The target, a helix-turn-helix domain-containing protein from Providencia: MGIKARYGKETPLTSKQHLAQAVGRQIYLTRRGRGLTGSELAEKLGVSQQQVSRYERGVCRIDVDALVYLLNQLNVPLDVFFHDVSLTLKELSPETYAQYHSLFSPVVNLTRDQYVLMKANHYFN

The starting design, a 66-residue minibinder: GPEEILALIKSPAAKEFYKLMLELLEELEEKLAELGEVEGYEYLKAAEQLKSFIKEFEAKVREAAQ

A model of the two together, with the target as the first chain:
Amino acid sequence: MGIKARYGKETPLTSKQHLAQAVGRQIYLTRRGRGLTGSELAEKLGVSQQQVSRYERGVCRIDVDALVYLLNQLNVPLDVFFHDVSLTLKELSPETYAQYHSLFSPVVNLTRDQYVLMKANHYFN
Amino acid sequence: GPEEILALIKSPAAKEFYKLMLELLEELEEKLAELGEVEGYEYLKAAEQLKSFIKEFEAKVREAAQ
Repeated sequence: MGIKARYGKETPLTSKQHLAQAVGRQIYLTRRGRGLTGSELAEKLGVSQQQVSRYERGVCRIDVDALVYLLNQLNVPLDVFFHDVSLTLKELSPETYAQYHSLFSPVVNLTRDQYVLMKANHYFN
Repeated sequence: GPEEILALIKSPAAKEFYKLMLELLEELEEKLAELGEVEGYEYLKAAEQLKSFIKEFEAKVREAAQ
């Protein structure tokens, strides 16, 4: 956890930190779904492997240039990415999901089957 | 506007998610303005995708507040 590592004790994560972790987790999952190592993604982004690790752990926010480039290299639309971030945030903050789960539904006008196929194509093909 | 939507969101995590999306959209639009539509086409596409997601998110927030 970022707060624990930074200050040497366990502190509850803020909502901003949960969000940063959700974004980073989704970058990690997207990279792994394409079969890329952290080093290979770093090469594609033009950053160090350590910077990729920082993005994936949520200790710094990925800038918009790097995010757009990353998603284009991995063939993931931004709306799909943020939909998946919302699902990861649900996992990290179940109270948020239970209260506002409809707020994190897919933004595209897709049936459930179309959404599942789109996700499979982006993460596994 | 955004202040109205933020006031309707009760969850701090959902507020931060909305703020992130608005911040990124502003950055995408800034990049597009710098590059123009031809050279900034990828930023144009990203901005259109994010705008669509934000509009649906805002609609859901309003619906939940009724």

The site was a mostly helical surface, where the target's hydrophobic L19, V64, V68, L78, F82, L89 and L103 lay among polar residues such as R61, D65 and D79. The binder set its second and third helices against it, with F17, L24, L50 and F53 gathered around target F82. Every structure here was computed rather than measured, as was every verdict on whether binding rose, fell or held. Each trial modified the best design so far, called the parent sequence.

Trial 1 made two replacements in the binder, A14H and F53W. A14, on the second helix, had grazed target T96, while F53, on the third, had rested against target F82, H83 and V107. Of the two designs, the parent sequence was by far the better predicted binder. The variant could not be placed reliably on the target. Both new side chains were larger, so crowding at either position was plausible.

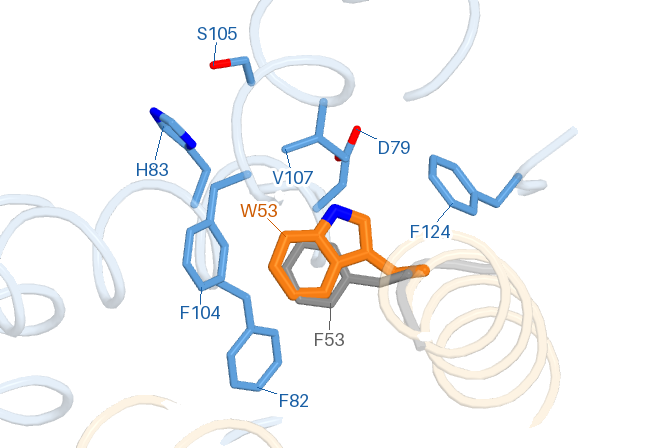
Binder F53W, with the old side chain in gray, the new one in orange, and target residues including F82, H83 and V107 in blue. Each close-up shows one of several predicted models, with close polar atoms joined by dashes; the discussion ignores those that don't recur across predictions.

Trial 2 tried L28Y on the binder's second helix, where the leucine had leaned on target V64. With this replacement, the binder's modelled hold loosened sharply. No dependable bound arrangement emerged. Tyrosine is longer than leucine and ends in a polar hydroxyl, which probably made it a poor fit for this aliphatic patch.

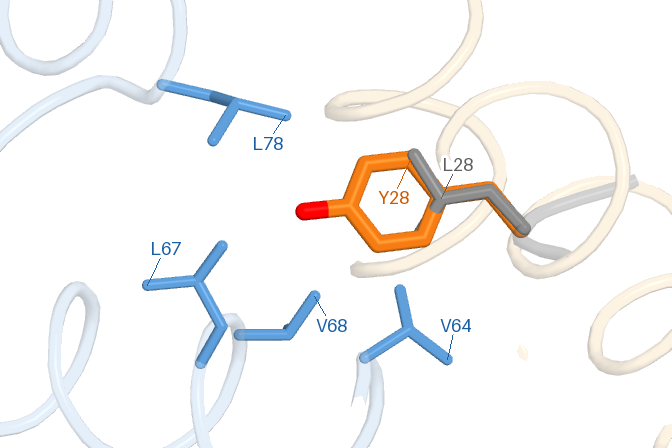
Binder L28Y, laid onto the earlier design's pose, beside target V64, L67, V68 and L78.

Trial 3 introduced Q49F on the third helix. The glutamine had lain against target P77 and D79 and hydrogen-bonded to the backbone of target L78. The variant was predicted to associate far less readily than the parent sequence. Its position on the target was uncertain, but a bulky, rigid ring may have been hard to accommodate so near the target's backbone.

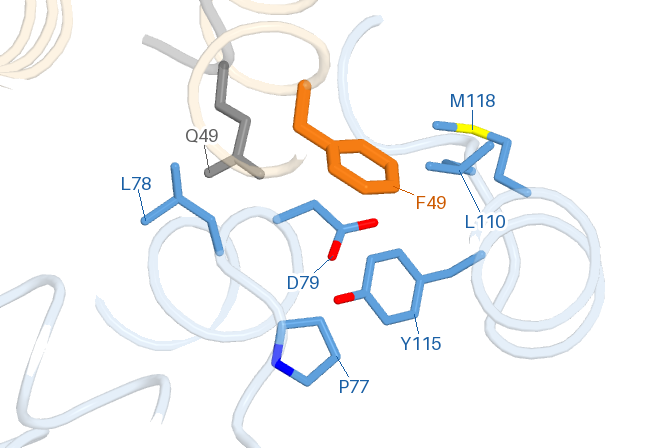
Binder Q49F with target P77, L78 and D79.

Trial 4 made the replacement F53Y, at the ring that sat against target F82, H83 and V107. Placed in the parent sequence, it shifted predicted binding favorably and was carried forward. The tyrosine kept target F82 and H83 and exchanged V107 for D79. Elsewhere, binder A13 lost contact with target L89, and binder F17 with target L19. Tyrosine likely suited this mixed surface by preserving the ring against F82 while offering a hydroxyl to its polar neighbors.

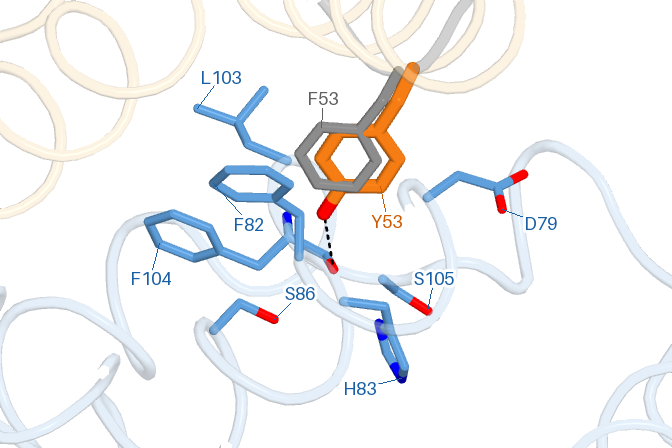
Binder F53Y among target D79, F82, H83 and S86.

Trial 5 combined P12I and F57R. P12, at the start of the second helix, had only brushed target S15, whereas F57, on the third, had pressed against target L103 and F104. Between this variant and the parent sequence, the prediction heavily favored the parent. The variant had no convincing placement. A charge against hydrophobic residues could have been costly, as could losing a proline at the start of a helix, and the trial did not separate the two.

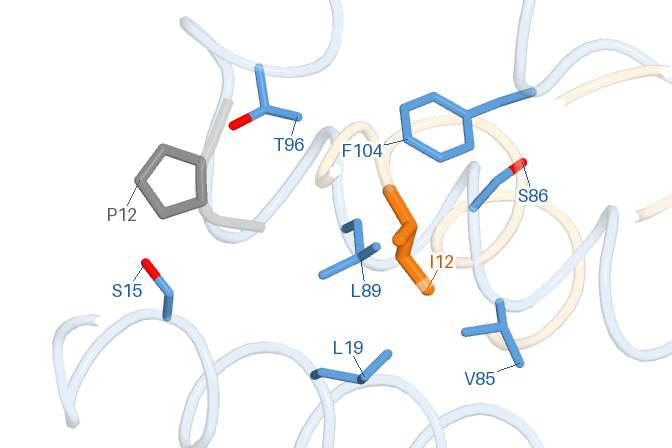
Binder P12I, laid onto the earlier design's pose, with target residues including S15, L89 and T96.

Trial 6 tested A46G in the third helix, where the alanine had lightly touched target V68 and L78. The binder's computed grip became much weaker. No trustworthy complex was obtained. Glycine makes helices less stable, so the cost may have come from the binder's own structure as well as from the missing methyl group at the interface.

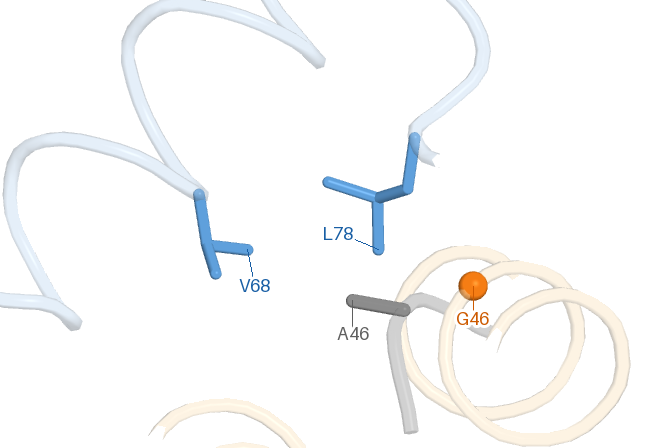
Binder A46G opposite target V68 and L78.

Trial 7 brought in E56A, farther along the third helix. In the parent sequence, this glutamate made only glancing contact with target V108. The variant was expected to associate more readily, and it became the new parent sequence. The alanine just reached target V107, and binder F57 lost its contact with target L103, so the contacts did not explain the gain. Alanine's strong preference for helices may have contributed.

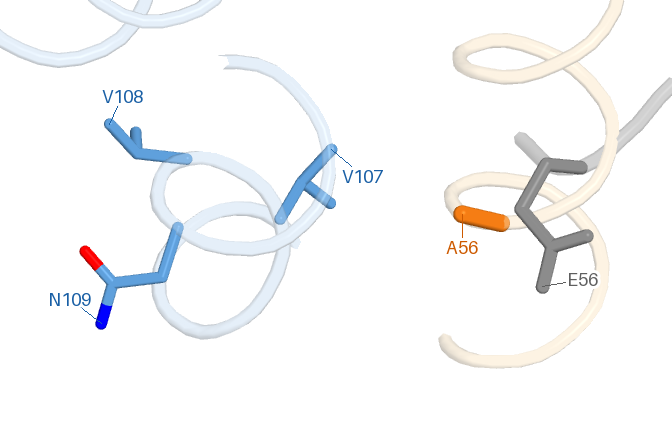
Binder E56A near target V107, V108 and N109.

Trial 8 reversed a charge with K60E, late in the third helix, where the lysine had skimmed target S102, L103 and P106. This left predicted binding about where it was, and the parent sequence stayed. The glutamate still skimmed target S102 and L103, while binder F57 came away from target F104. Such light contact with uncharged residues probably gave little reason to prefer either charge.

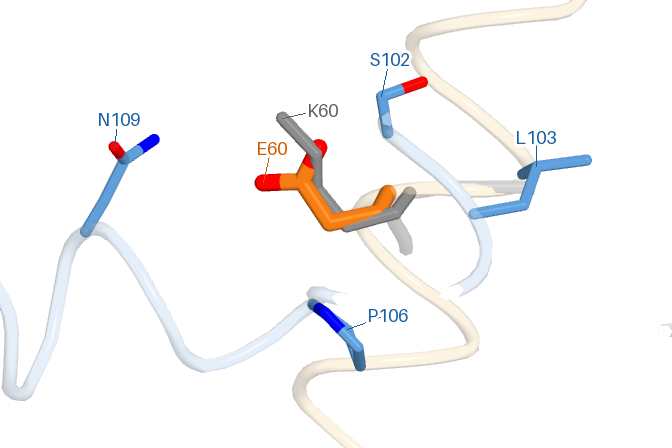
Binder K60E alongside target S102, L103 and P106.

Trial 9 paired L24T with E27V on the second helix. L24 had contacted target V64 and F82, and E27 had touched target V64 while forming a salt bridge with target R61. Of the two designs, the variant was the better predicted binder, and both replacements were kept.

Binder T24 stayed against target F82, while V27 spread over target V64, D65 and V68. The surroundings adjusted too: binder L28 moved from target V64 to V68, binder Y43 reached target N72, and binder S11 gained a hydrogen bond to target T96. Besides the E27 salt bridge, the design gave up the one between binder K31 and target D65, and the hydrogen bond between binder E42 and target N72. Better hydrophobic packing around target V68 may have outweighed these polar links, which often add little when exposed to water. Neither replacement could be credited alone.

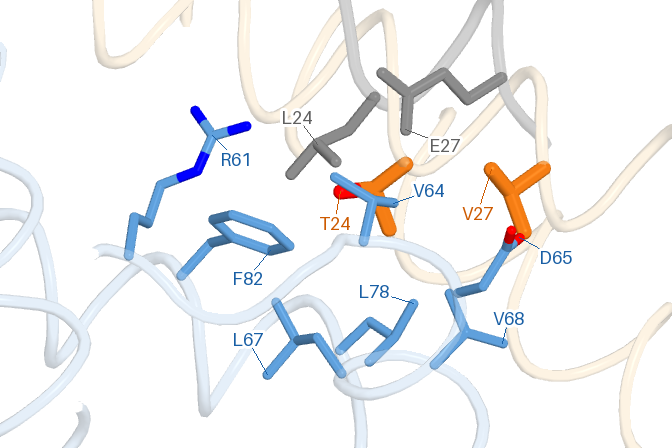
Binder L24T and E27V with target R61, V64, D65, V68 and F82.

Trial 10 made the replacement E42N, early in the third helix, where the glutamate now only grazed target N72. The modelled hold was essentially unchanged, and the replacement was not kept. Asparagine made the same faint contact, suggesting that the negative charge had contributed little.

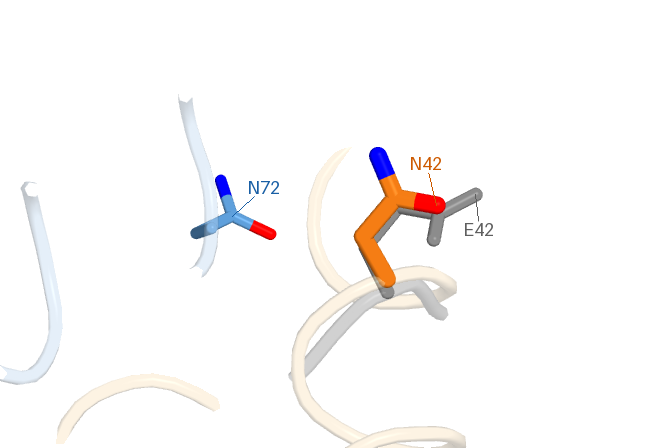
Binder E42N next to target N72.

Trial 11 tried E42K, replacing that same glutamate at the fringe of target N72. The variant was predicted to associate about as readily as the parent sequence, which remained in place. Lysine lay more fully against N72, while binder F57 lost a contact with target L103 that the parent sequence had regained. With negative, neutral and positive side chains faring alike, binder position 42 appeared to be peripheral.

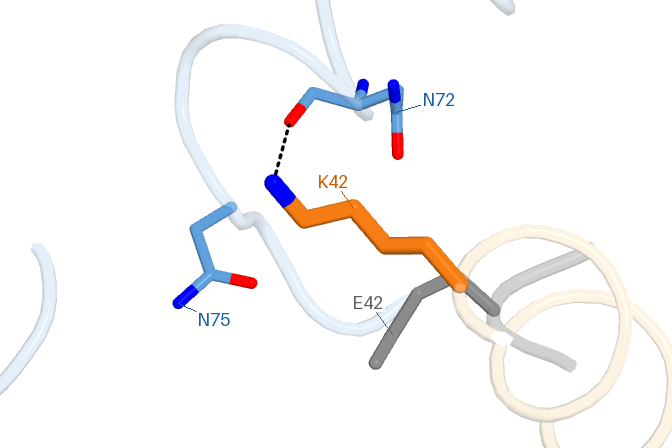
Binder E42K with target N72 and N75.

Trial 12 joined Y53W and K60L. Y53 had rested on target D79, F82 and H83, and K60 by now formed a hydrogen bond with target S105. Together, the replacements shifted computed binding strongly for the worse. Tryptophan kept the tyrosine's partners and added target V107, while leucine lost the hydrogen bond and scarcely reached target L103. Tryptophan at position 53 had now appeared in two poorly ranked variants, hinting that it was too large, although another replacement accompanied it each time.

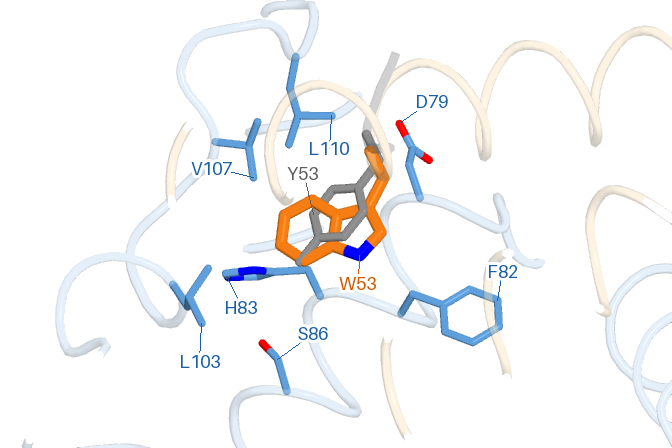
Binder Y53W among target D79, F82, H83 and V107.

Trial 13 placed S11N in the loop before the second helix, where the serine had both touched and hydrogen-bonded to target T96. Neither design was clearly the better predicted binder, so the parent sequence stood. Asparagine stayed against T96 without the hydrogen bond, which implied that the bond was dispensable.

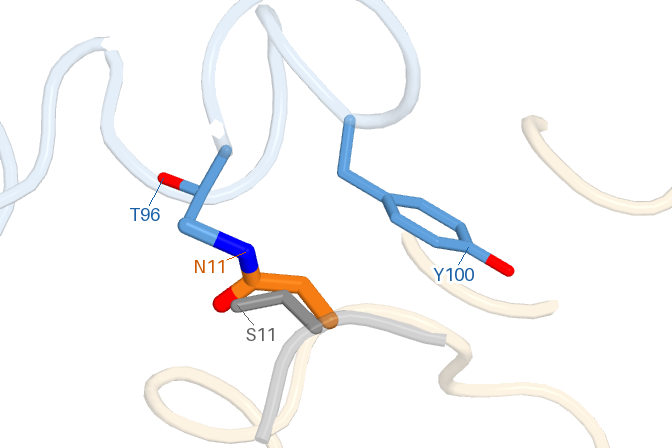
Binder S11N near target T96 and Y100.

Trial 14 combined Q49W and Y53H, one helical turn apart. Q49 had contacted target P77, D79 and the L78 backbone, and Y53 had met target D79, F82 and H83. With this pair, the predicted hold loosened greatly. W49 lay against target L78, D79, F82 and P106 without the backbone hydrogen bond, and H53 contacted only target P106. Binder T24 gained target L78, but binder L50 lost target F82 and binder A13 lost target L89. The tryptophan may have intruded on the packing around F82, or the smaller histidine may have failed to maintain it.

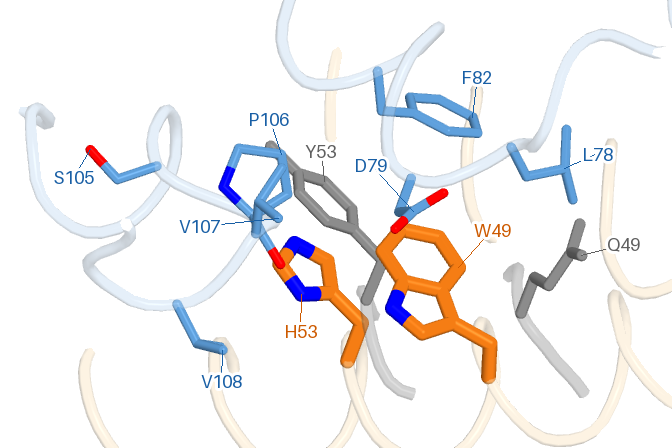
Binder Q49W and Y53H with target L78, D79, F82 and P106.

Trial 15 tested F57V, where the binder's ring had leaned on target L103. The variant was computed to associate about as readily as the parent sequence and was not carried forward. Valine still reached L103, while binder Y53 picked up target V107 and binder Q49 let go of target D79. A smaller hydrophobic side chain was apparently enough here.

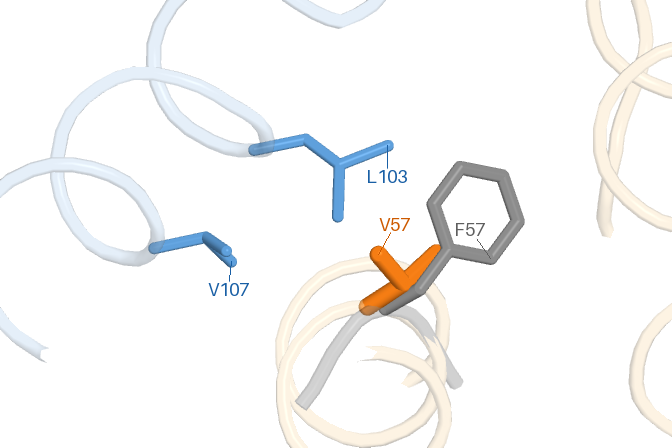
Binder F57V beside target L103 and V107.

Trial 16 introduced Q49T, replacing the glutamine that lay on target P77 and D79 and bonded to the L78 backbone. It left expected binding roughly where it was, and the parent sequence was retained. Threonine contacted only target D79, and binder F57 slipped off target L103. The backbone hydrogen bond therefore seemed nonessential, making bulk the likelier problem with Q49F.

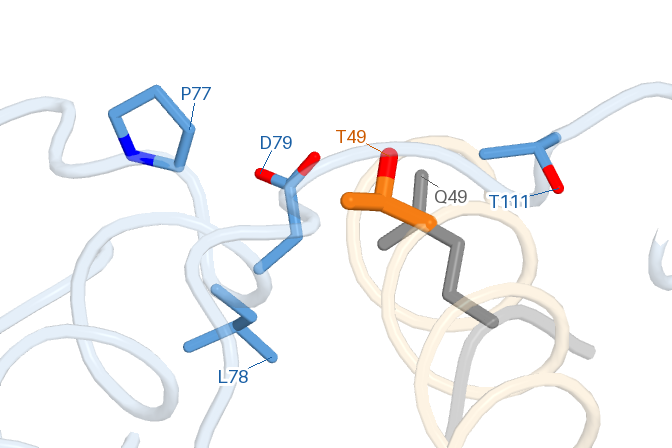
Binder Q49T opposite target P77, L78 and D79.

Trial 17 made the replacement Y53Q at the tyrosine seated on target D79, F82 and H83. Of the two designs, the parent sequence was predicted to bind far better. The variant adopted a different pose, with the glutamine only brushing target F124 and N125. Because this was a single replacement, it suggested that the aromatic ring helped anchor the binder and that polarity alone could not stand in for it.

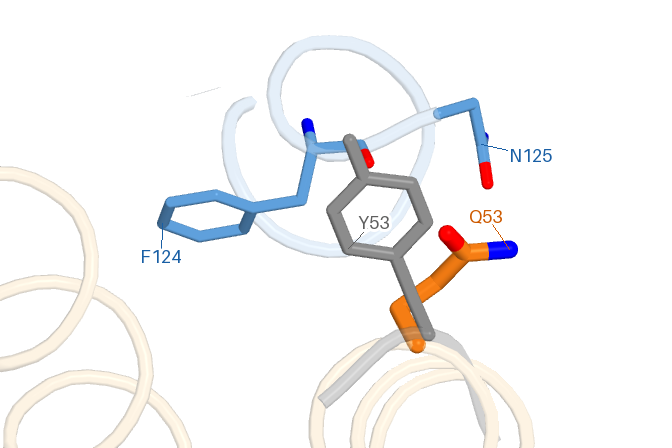
Binder Y53Q, with the old binder laid onto the new pose, near target F124 and N125.

Trial 18 returned to K60E, now in a parent sequence whose lysine hydrogen-bonded to target S105. The modelled hold was about the same, and the replacement was not kept. Glutamate traded that bond for contact with target L103, and binder K10 gained contact with target Q99. Either the bond was worth little or the new contacts made up for it.

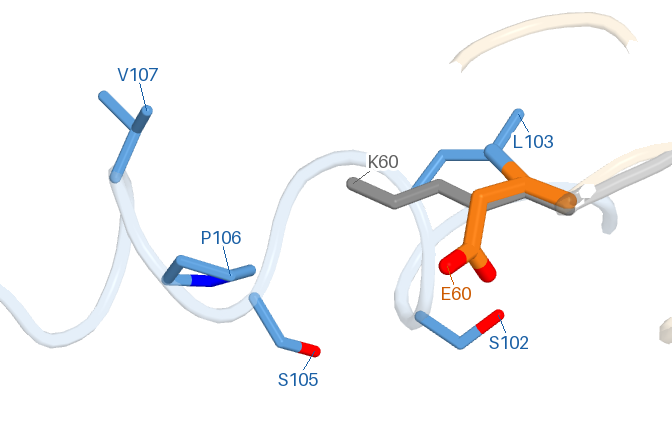
Binder K60E with target S102, L103, S105 and P106.

The best design overall carried L24T, E27V, F53Y and E56A, and was predicted to bind far better than the start. Its sequence was: GPEEILALIKSPAAKEFYKLMLETLEVLEEKLAELGEVEGYEYLKAAEQLKSYIKAFEAKVREAAQ

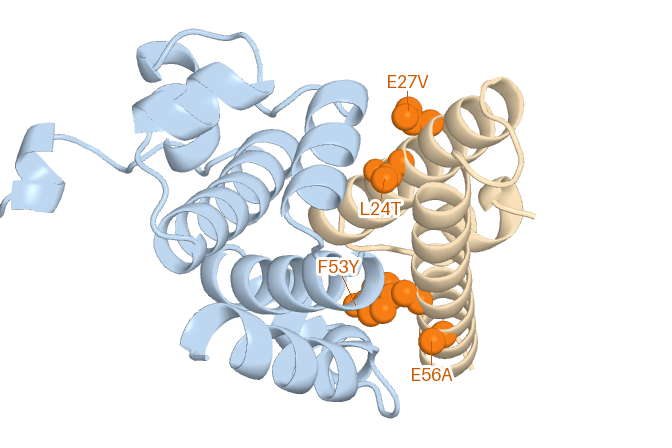
The whole final complex, with the target in pale blue, the binder in pale orange, and the side chains that differ from the start as orange spheres.

Taken together, the predictions favored a binder that surrounded target F82 with mostly hydrophobic side chains, supplied in the final design by F17, L20, M21, T24, L50 and Y53. The clearest preference was at binder position 53, where tyrosine ranked above phenylalanine and far above glutamine. Along the target's V64, V68 and L78, the predictions favored modest aliphatic side chains: valine at binder position 27, tested only together with threonine at 24, leucine at 28 and alanine at 46. Glutamine or threonine served at 49, alanine did better than glutamate at 56, and either phenylalanine or valine covered target L103 from 57. Binder positions 11, 42 and 60 tolerated the polar replacements tried, even when a hydrogen bond was lost.

The predictions argued against tyrosine at binder position 28, a bulky ring at 49, glycine at 46 and removal of the ring at 53. Tryptophan or histidine at 53 and arginine at 57 also looked risky, although these, like their accompanying replacements, were tested only in pairs.